The target is an HTH MerR-type domain-containing protein from Psychrobacter, possibly represented here by just one of its domains. The site is a mostly helical surface, together with nearby loops and the ends of the chain. The binder is a nanobody, numbered sequentially along its chain.

Target sequence: MNIKELTETVGLSRDTIRFYEREGLISSPSRKSNGYRDYDNRIVEQLNMIIMAKELGFTLKEIRELTELLYSNNLTQSQMGEKLLEKTSKLKLRF

Starting binder: QVQLQESGGGLVQAGGSLRLSCAASGNIYSFKKMGWYRQAPGKEREFVAGIMVFILIYADSVKGRFTISRDNAKNTVYLQMNSLKPEDTAVYYCAAERNRKQPPYWGQGTQVTVSS

All structures and outcomes here are computed rather than measured, so real binding may differ. Each trial edits the parent, meaning the best design so far, and every edit is in the binder.

## Trial 1: G35Y

Problem: Before G35Y goes on the order sheet, is it predicted to hurt binding?

Solution: Yes, predicted binding suffers badly. G35 in CDR1 only grazes target F95, and with tyrosine there the complex cannot be modelled reliably. A large ring probably has no room where glycine sits. The parent stays.

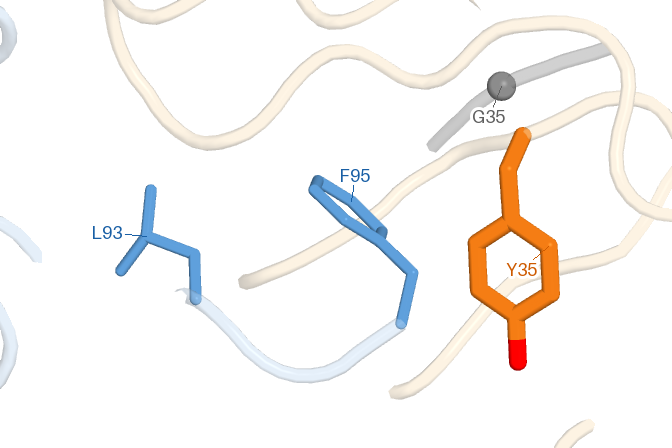
G35Y near target L93 and F95, with the old side chain gray, the new one orange and the target's residues blue. Each close-up shows one of several predicted models, with close polar atoms joined by dashes; only those that persist from model to model count as bonds in the text.

## Trial 2: E97Q and R98L

Problem: With E97Q and R98L in the binder, would the modelled complex be more or less stable?

Solution: More stable, and this becomes the parent. In CDR3, E97 lies against target F95, whereas Q97 has no lasting contact. R98 brushes target T9, and L98 brushes T9 and N48. CDR1 shifts too: binder S30 takes over from N27 in hydrogen bonding to target N41, and binder Y29 meets target M1. Removing the charges may let the loops settle better, but neither edit can be credited alone.

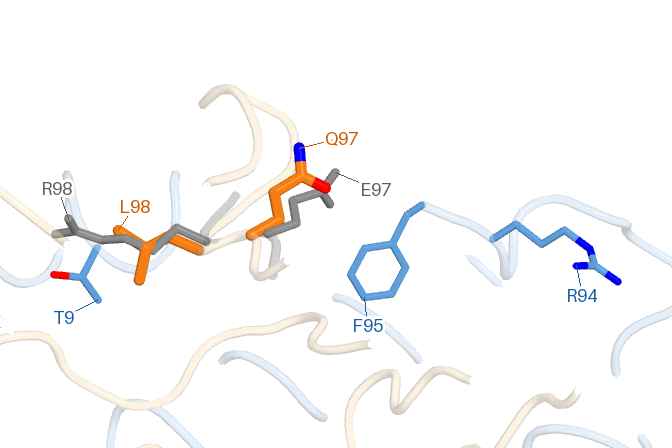
E97Q and R98L with target T9, R94 and F95.

## Trial 3: S30I

Problem: Suppose someone swaps in S30I. Is that a predicted upgrade?

Solution: No, more of a wash, so the parent stays. S30 in CDR1 hydrogen bonds to target N41 and E45, while isoleucine rests against target N41 and V44. Binder K33 also gains a hydrogen bond to the target K92 backbone, and binder I55 reaches target L85. The new contacts may offset the lost hydrogen bonds.

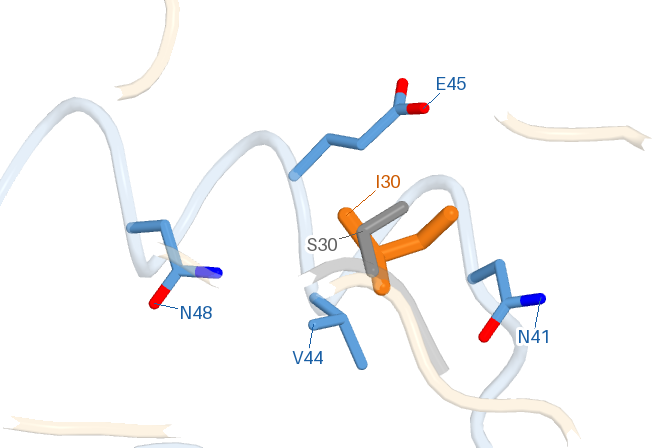
S30I with target N41, V44, E45 and N48.

## Trial 4: I55V and N99T

Problem: If we introduce I55V and N99T, should we expect the binder to improve?

Solution: No, expect a steep decline, with no dependable model of the complex. In the parent, I55 in CDR2 nestles against target M52 and L84. N99 in CDR3 hydrogen bonds to the backbone of target E8 and T9 and touches V10 and G11. Valine offers less hydrophobic surface and threonine has less reach, so either could be responsible. Neither is kept.

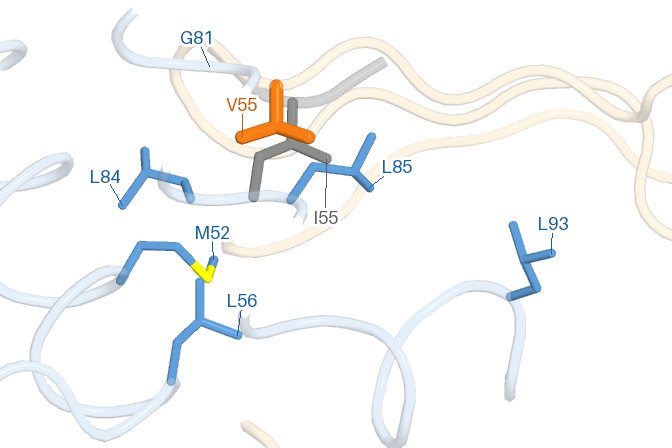
I55V with target M52, L56, G81, L84, L85 and L93.

## Trial 5: G35P

Problem: Does G35P weaken or strengthen the predicted association?

Solution: It weakens it, and G35 stays. Proline presses more closely on target F95 than glycine does, but binder Y29 leaves target M1 and binder S30 loses its hydrogen bonds to target N41. Together with G35Y, this suggests that position 35 has little tolerance for added bulk, and proline may also strain the backbone.

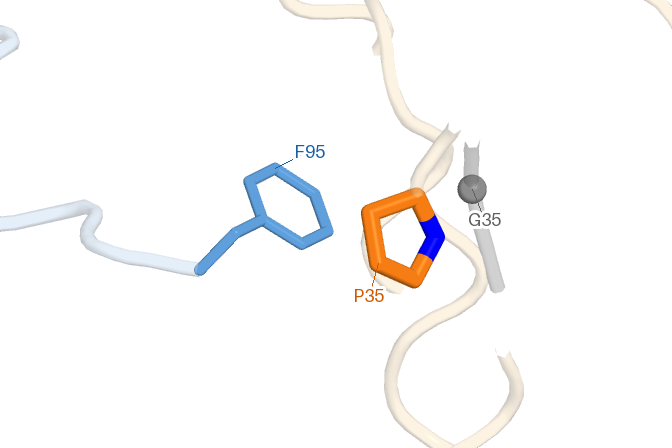
G35P beside target F95.

## Trial 6: S30G

Problem: Does S30G leave the binder better or worse than the parent in predicted binding?

Solution: Far worse, with no convincing bound arrangement, so the parent stays. Glycine removes the side chain that meets target N41 and E45. Since isoleucine is tolerated, the hydroxyl itself seems dispensable. More likely, the position needs a side chain to fill space or restrain the loop.

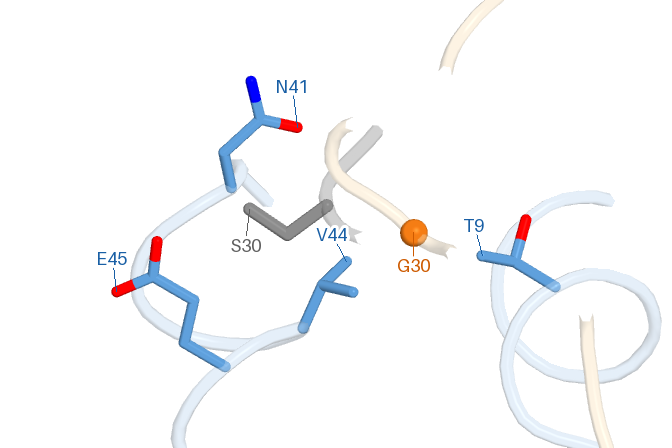
S30G with target T9, N41, V44 and E45.

## Trial 7: Y29R and I51L

Problem: Before we order Y29R with I51L, should we expect them to hurt binding?

Solution: Yes, predicted binding drops sharply, and neither is kept. Y29 in CDR1 lies against target M1 and T9, whereas arginine meets target N41 and forms a salt bridge with E45. In CDR2, L51 loses the faint contact I51 has with target F95. Binder S30 and N72 both lose hydrogen bonds to target E45, although binder R70 gains a salt bridge there. The rearrangement may cost more than the salt bridges return, and either edit could drive it.

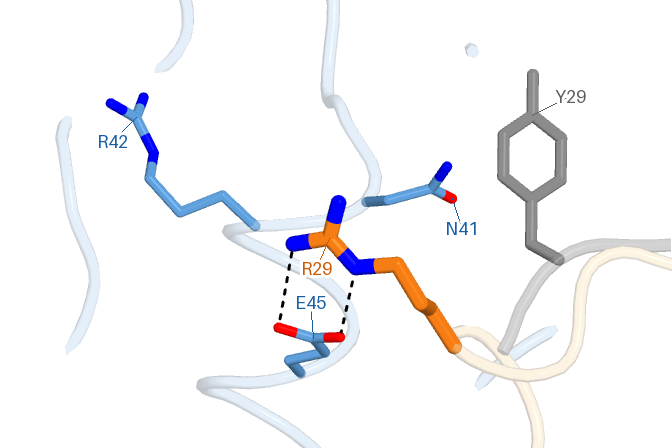
Y29R with target N41, R42 and E45, with the old binder laid onto the new pose.

## Trial 8: K33M

Problem: If K33M goes into the binder, is the modelled complex more or less stable?

Solution: Much less stable, to the point that the binder's placement is uncertain. K33 in CDR1 leans on target F95. Methionine has a similar length but no charge, so the amine may matter, perhaps because the target chain ends here in a carboxylate. The contacts do not establish this. K33 stays.

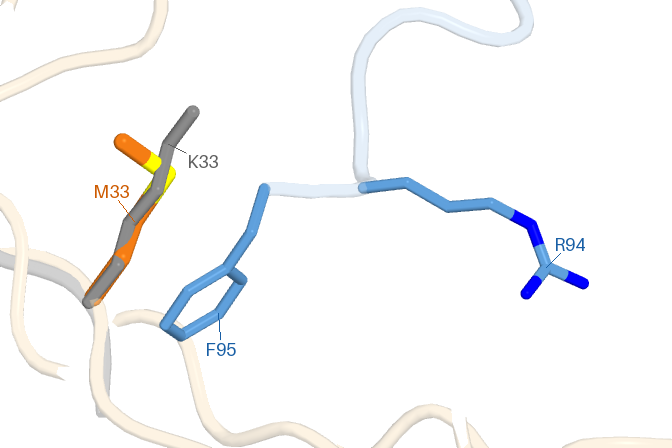
K33M with target R94 and F95, with the variant laid onto the earlier design's pose.

## Trial 9: I57Y and Q102N

Problem: Would swapping in I57Y and Q102N be an upgrade for predicted binding?

Solution: No, it comes out about even, and the parent stays. At CDR2 position 57, tyrosine keeps isoleucine's contact with target L93 and adds a hydrogen bond to its backbone. In CDR3, the shorter N102 loses the hydrogen bond from Q102 to the target E8 backbone. The gain and loss may cancel, or both may matter little.

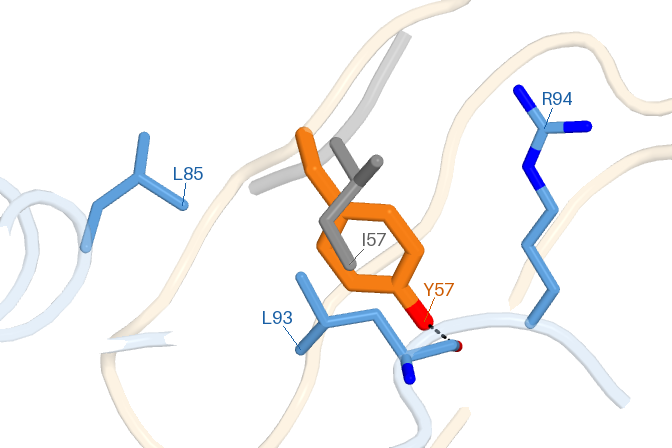
I57Y with target L85, L93 and R94.

## Trial 10: V53L

Problem: Should we expect V53L to improve the binder?

Solution: No, expect a decline, so V53 stays. At this CDR2 position, valine and leucine both sit against target N48, M49 and M52, so the contacts do not explain the loss. The compact valine may simply fit this stretch of helix better.

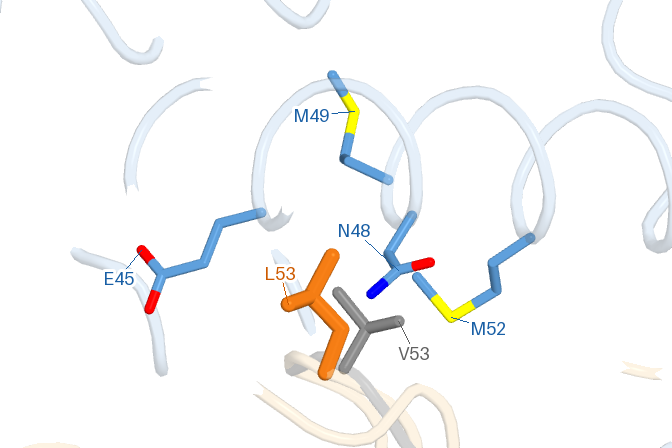
V53L with target E45, N48, M49 and M52.

## Trial 11: V53M and A96E

Problem: Do V53M and A96E weaken or strengthen the modelled association?

Solution: They weaken it greatly, leaving no trustworthy model of the complex. Methionine lengthens the side chain facing target N48, M49 and M52, which may crowd the site as leucine seems to. A96E in CDR3 puts a larger, charged residue where alanine just skims target F95. Either could do the damage, and neither is kept.

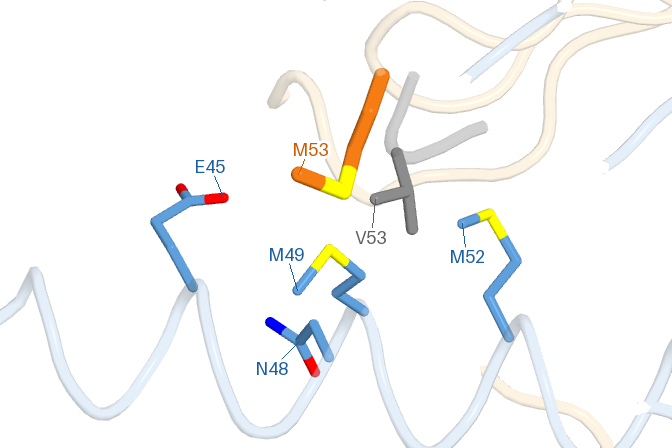
V53M with target E45, N48, M49 and M52.

## Trial 12: F54I

Problem: Is predicted binding better or worse with F54I than in the parent?

Solution: Better, and F54I joins the parent. In CDR2, F54 touches target M49, L70, Q77 and M80. Isoleucine gives up L70, keeps the others and adds target M52, G81 and L84. Binder I55 and I57 now reach target L85, and binder K32 meets target I51. The smaller, branched side chain probably lets the loop sit deeper between the target's helices.

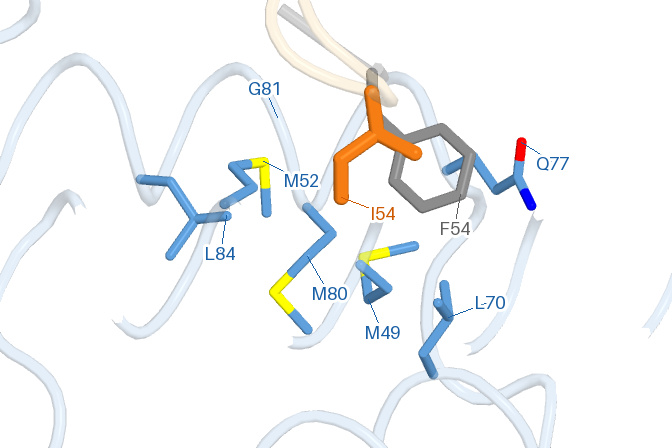
F54I with target M49, M52, L70, Q77, M80, G81 and L84.

## Trial 13: M52N and P104F

Problem: Before M52N and P104F are ordered, are they predicted to hurt binding?

Solution: No, they are predicted to help, and both enter the parent. Binder M52 in CDR2 lies against target M52 and L93, while asparagine instead hydrogen bonds to target E55. In CDR3, F104 keeps proline's contact with target F95, now offering an aromatic ring. Some contacts go, including the hydrogen bond from binder Y37 to the target F95 backbone. The new polar partner, the ring or both could explain the gain.

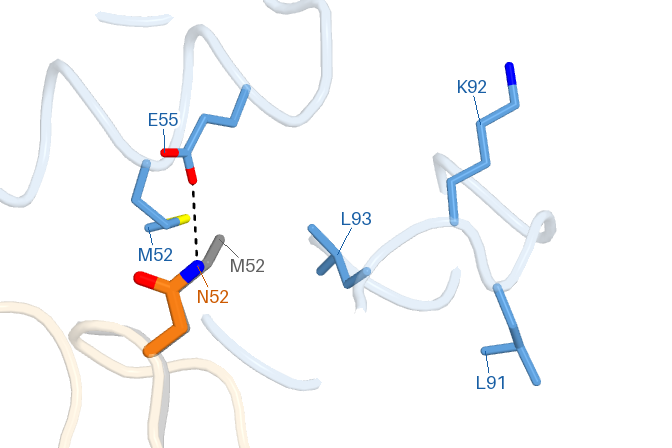
Binder M52N with target M52, E55, L91, K92 and L93.

## Trial 14: L98V

Problem: With L98V in the binder, would the modelled complex be more or less stable?

Solution: Far less stable, so L98 stays. Leucine in CDR3 only brushes target T9 and N48, while valine sits more firmly against T9. However, binder S30 loses its hydrogen bonds to target N41 and E45. Leucine may matter mainly by supporting the position of CDR1.

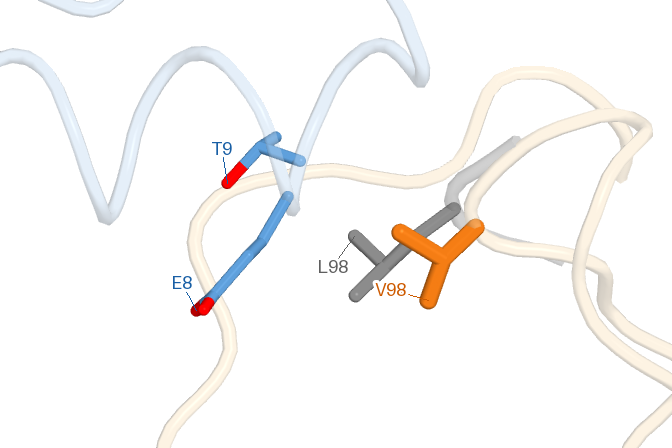
L98V with target E8 and T9.

## Trial 15: Y29M and I57L

Problem: Suppose Y29M and I57L are swapped in. Is that a predicted upgrade?

Solution: No, a large downgrade, and the parent stays. Y29 rests on target M1, but methionine only grazes target N41. L57 keeps isoleucine's contact with target F95 and loses L93. The hydrogen bond from binder N52 to target E55 also disappears. Both CDR1 and CDR2 seem to loosen, and the edits cannot be judged separately.

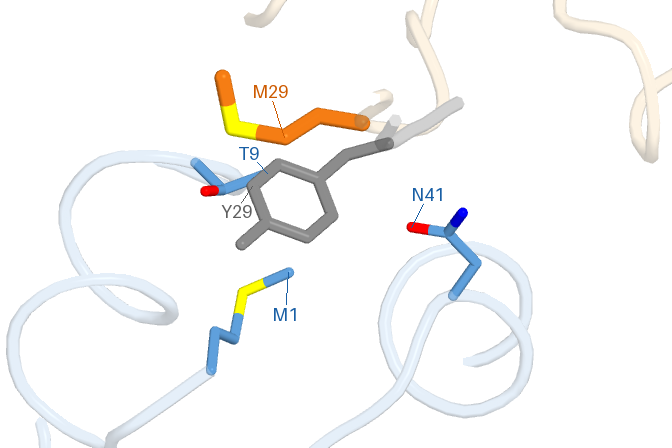
Y29M with target M1, T9 and N41.

## Trial 16: Y29R and S30I

Problem: If we introduce Y29R and S30I, should we expect an improvement?

Solution: No, expect a decline, and neither is kept. Arginine retains tyrosine's contact with target M1, adding a salt bridge to E5 and a hydrogen bond to T9. I30 touches target N41 and E45 but loses serine's hydrogen bonds to them. S30I alone is neutral in an earlier parent, which casts suspicion on Y29R, though the combination may be at fault.

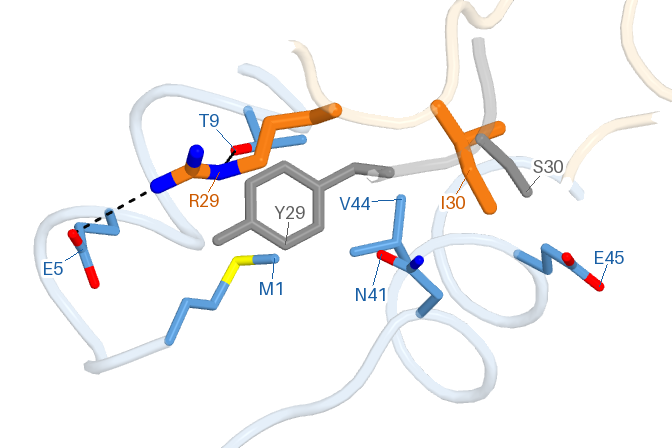
Y29R and S30I with target M1, E5, T9, N41, V44 and E45.

## The overall best design

The design from trial 13 is the best, carrying M52N, F54I, E97Q, R98L and P104F. Its interface is modelled with confidence, and it is predicted to bind far better than the starting binder.

Final binder: QVQLQESGGGLVQAGGSLRLSCAASGNIYSFKKMGWYRQAPGKEREFVAGINVIILIYADSVKGRFTISRDNAKNTVYLQMNSLKPEDTAVYYCAAQLNRKQPFYWGQGTQVTVSS

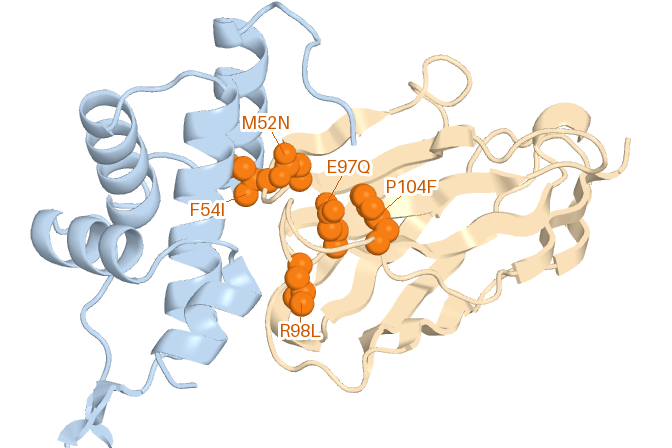
The whole final complex, with the target pale blue, the binder pale orange and the side chains that differ from the start as orange spheres.

## What this target wants

The predictions favor compact, branched hydrophobic side chains in CDR2, where binder V53, I54 and I55 cover the surface around target M49, M52, M80, L84 and L85. Valine is preferred to leucine at 53, and isoleucine to phenylalanine at 54. At the polar edge, the best design meets target E55 with binder K32 and N52.

Around target F95, the predictions favor keeping lysine at binder position 33 and glycine at 35, alongside Y37, F47, I57 and F104. Toward the target's N-terminus, binder N99 hydrogen bonds to the backbone of E8 and T9, and leucine is preferred to valine at 98. Binder position 30 appears to need a side chain facing target N41, with serine or isoleucine serving. Tyrosine is the safest choice at 29, although it is only ever replaced alongside another edit.

The predictions argue against bulk at 35, longer side chains at 53, glycine at 30 and methionine at 33. They also discourage judging an edit by a new salt bridge or closer contact alone, since such gains often come with lost contacts elsewhere.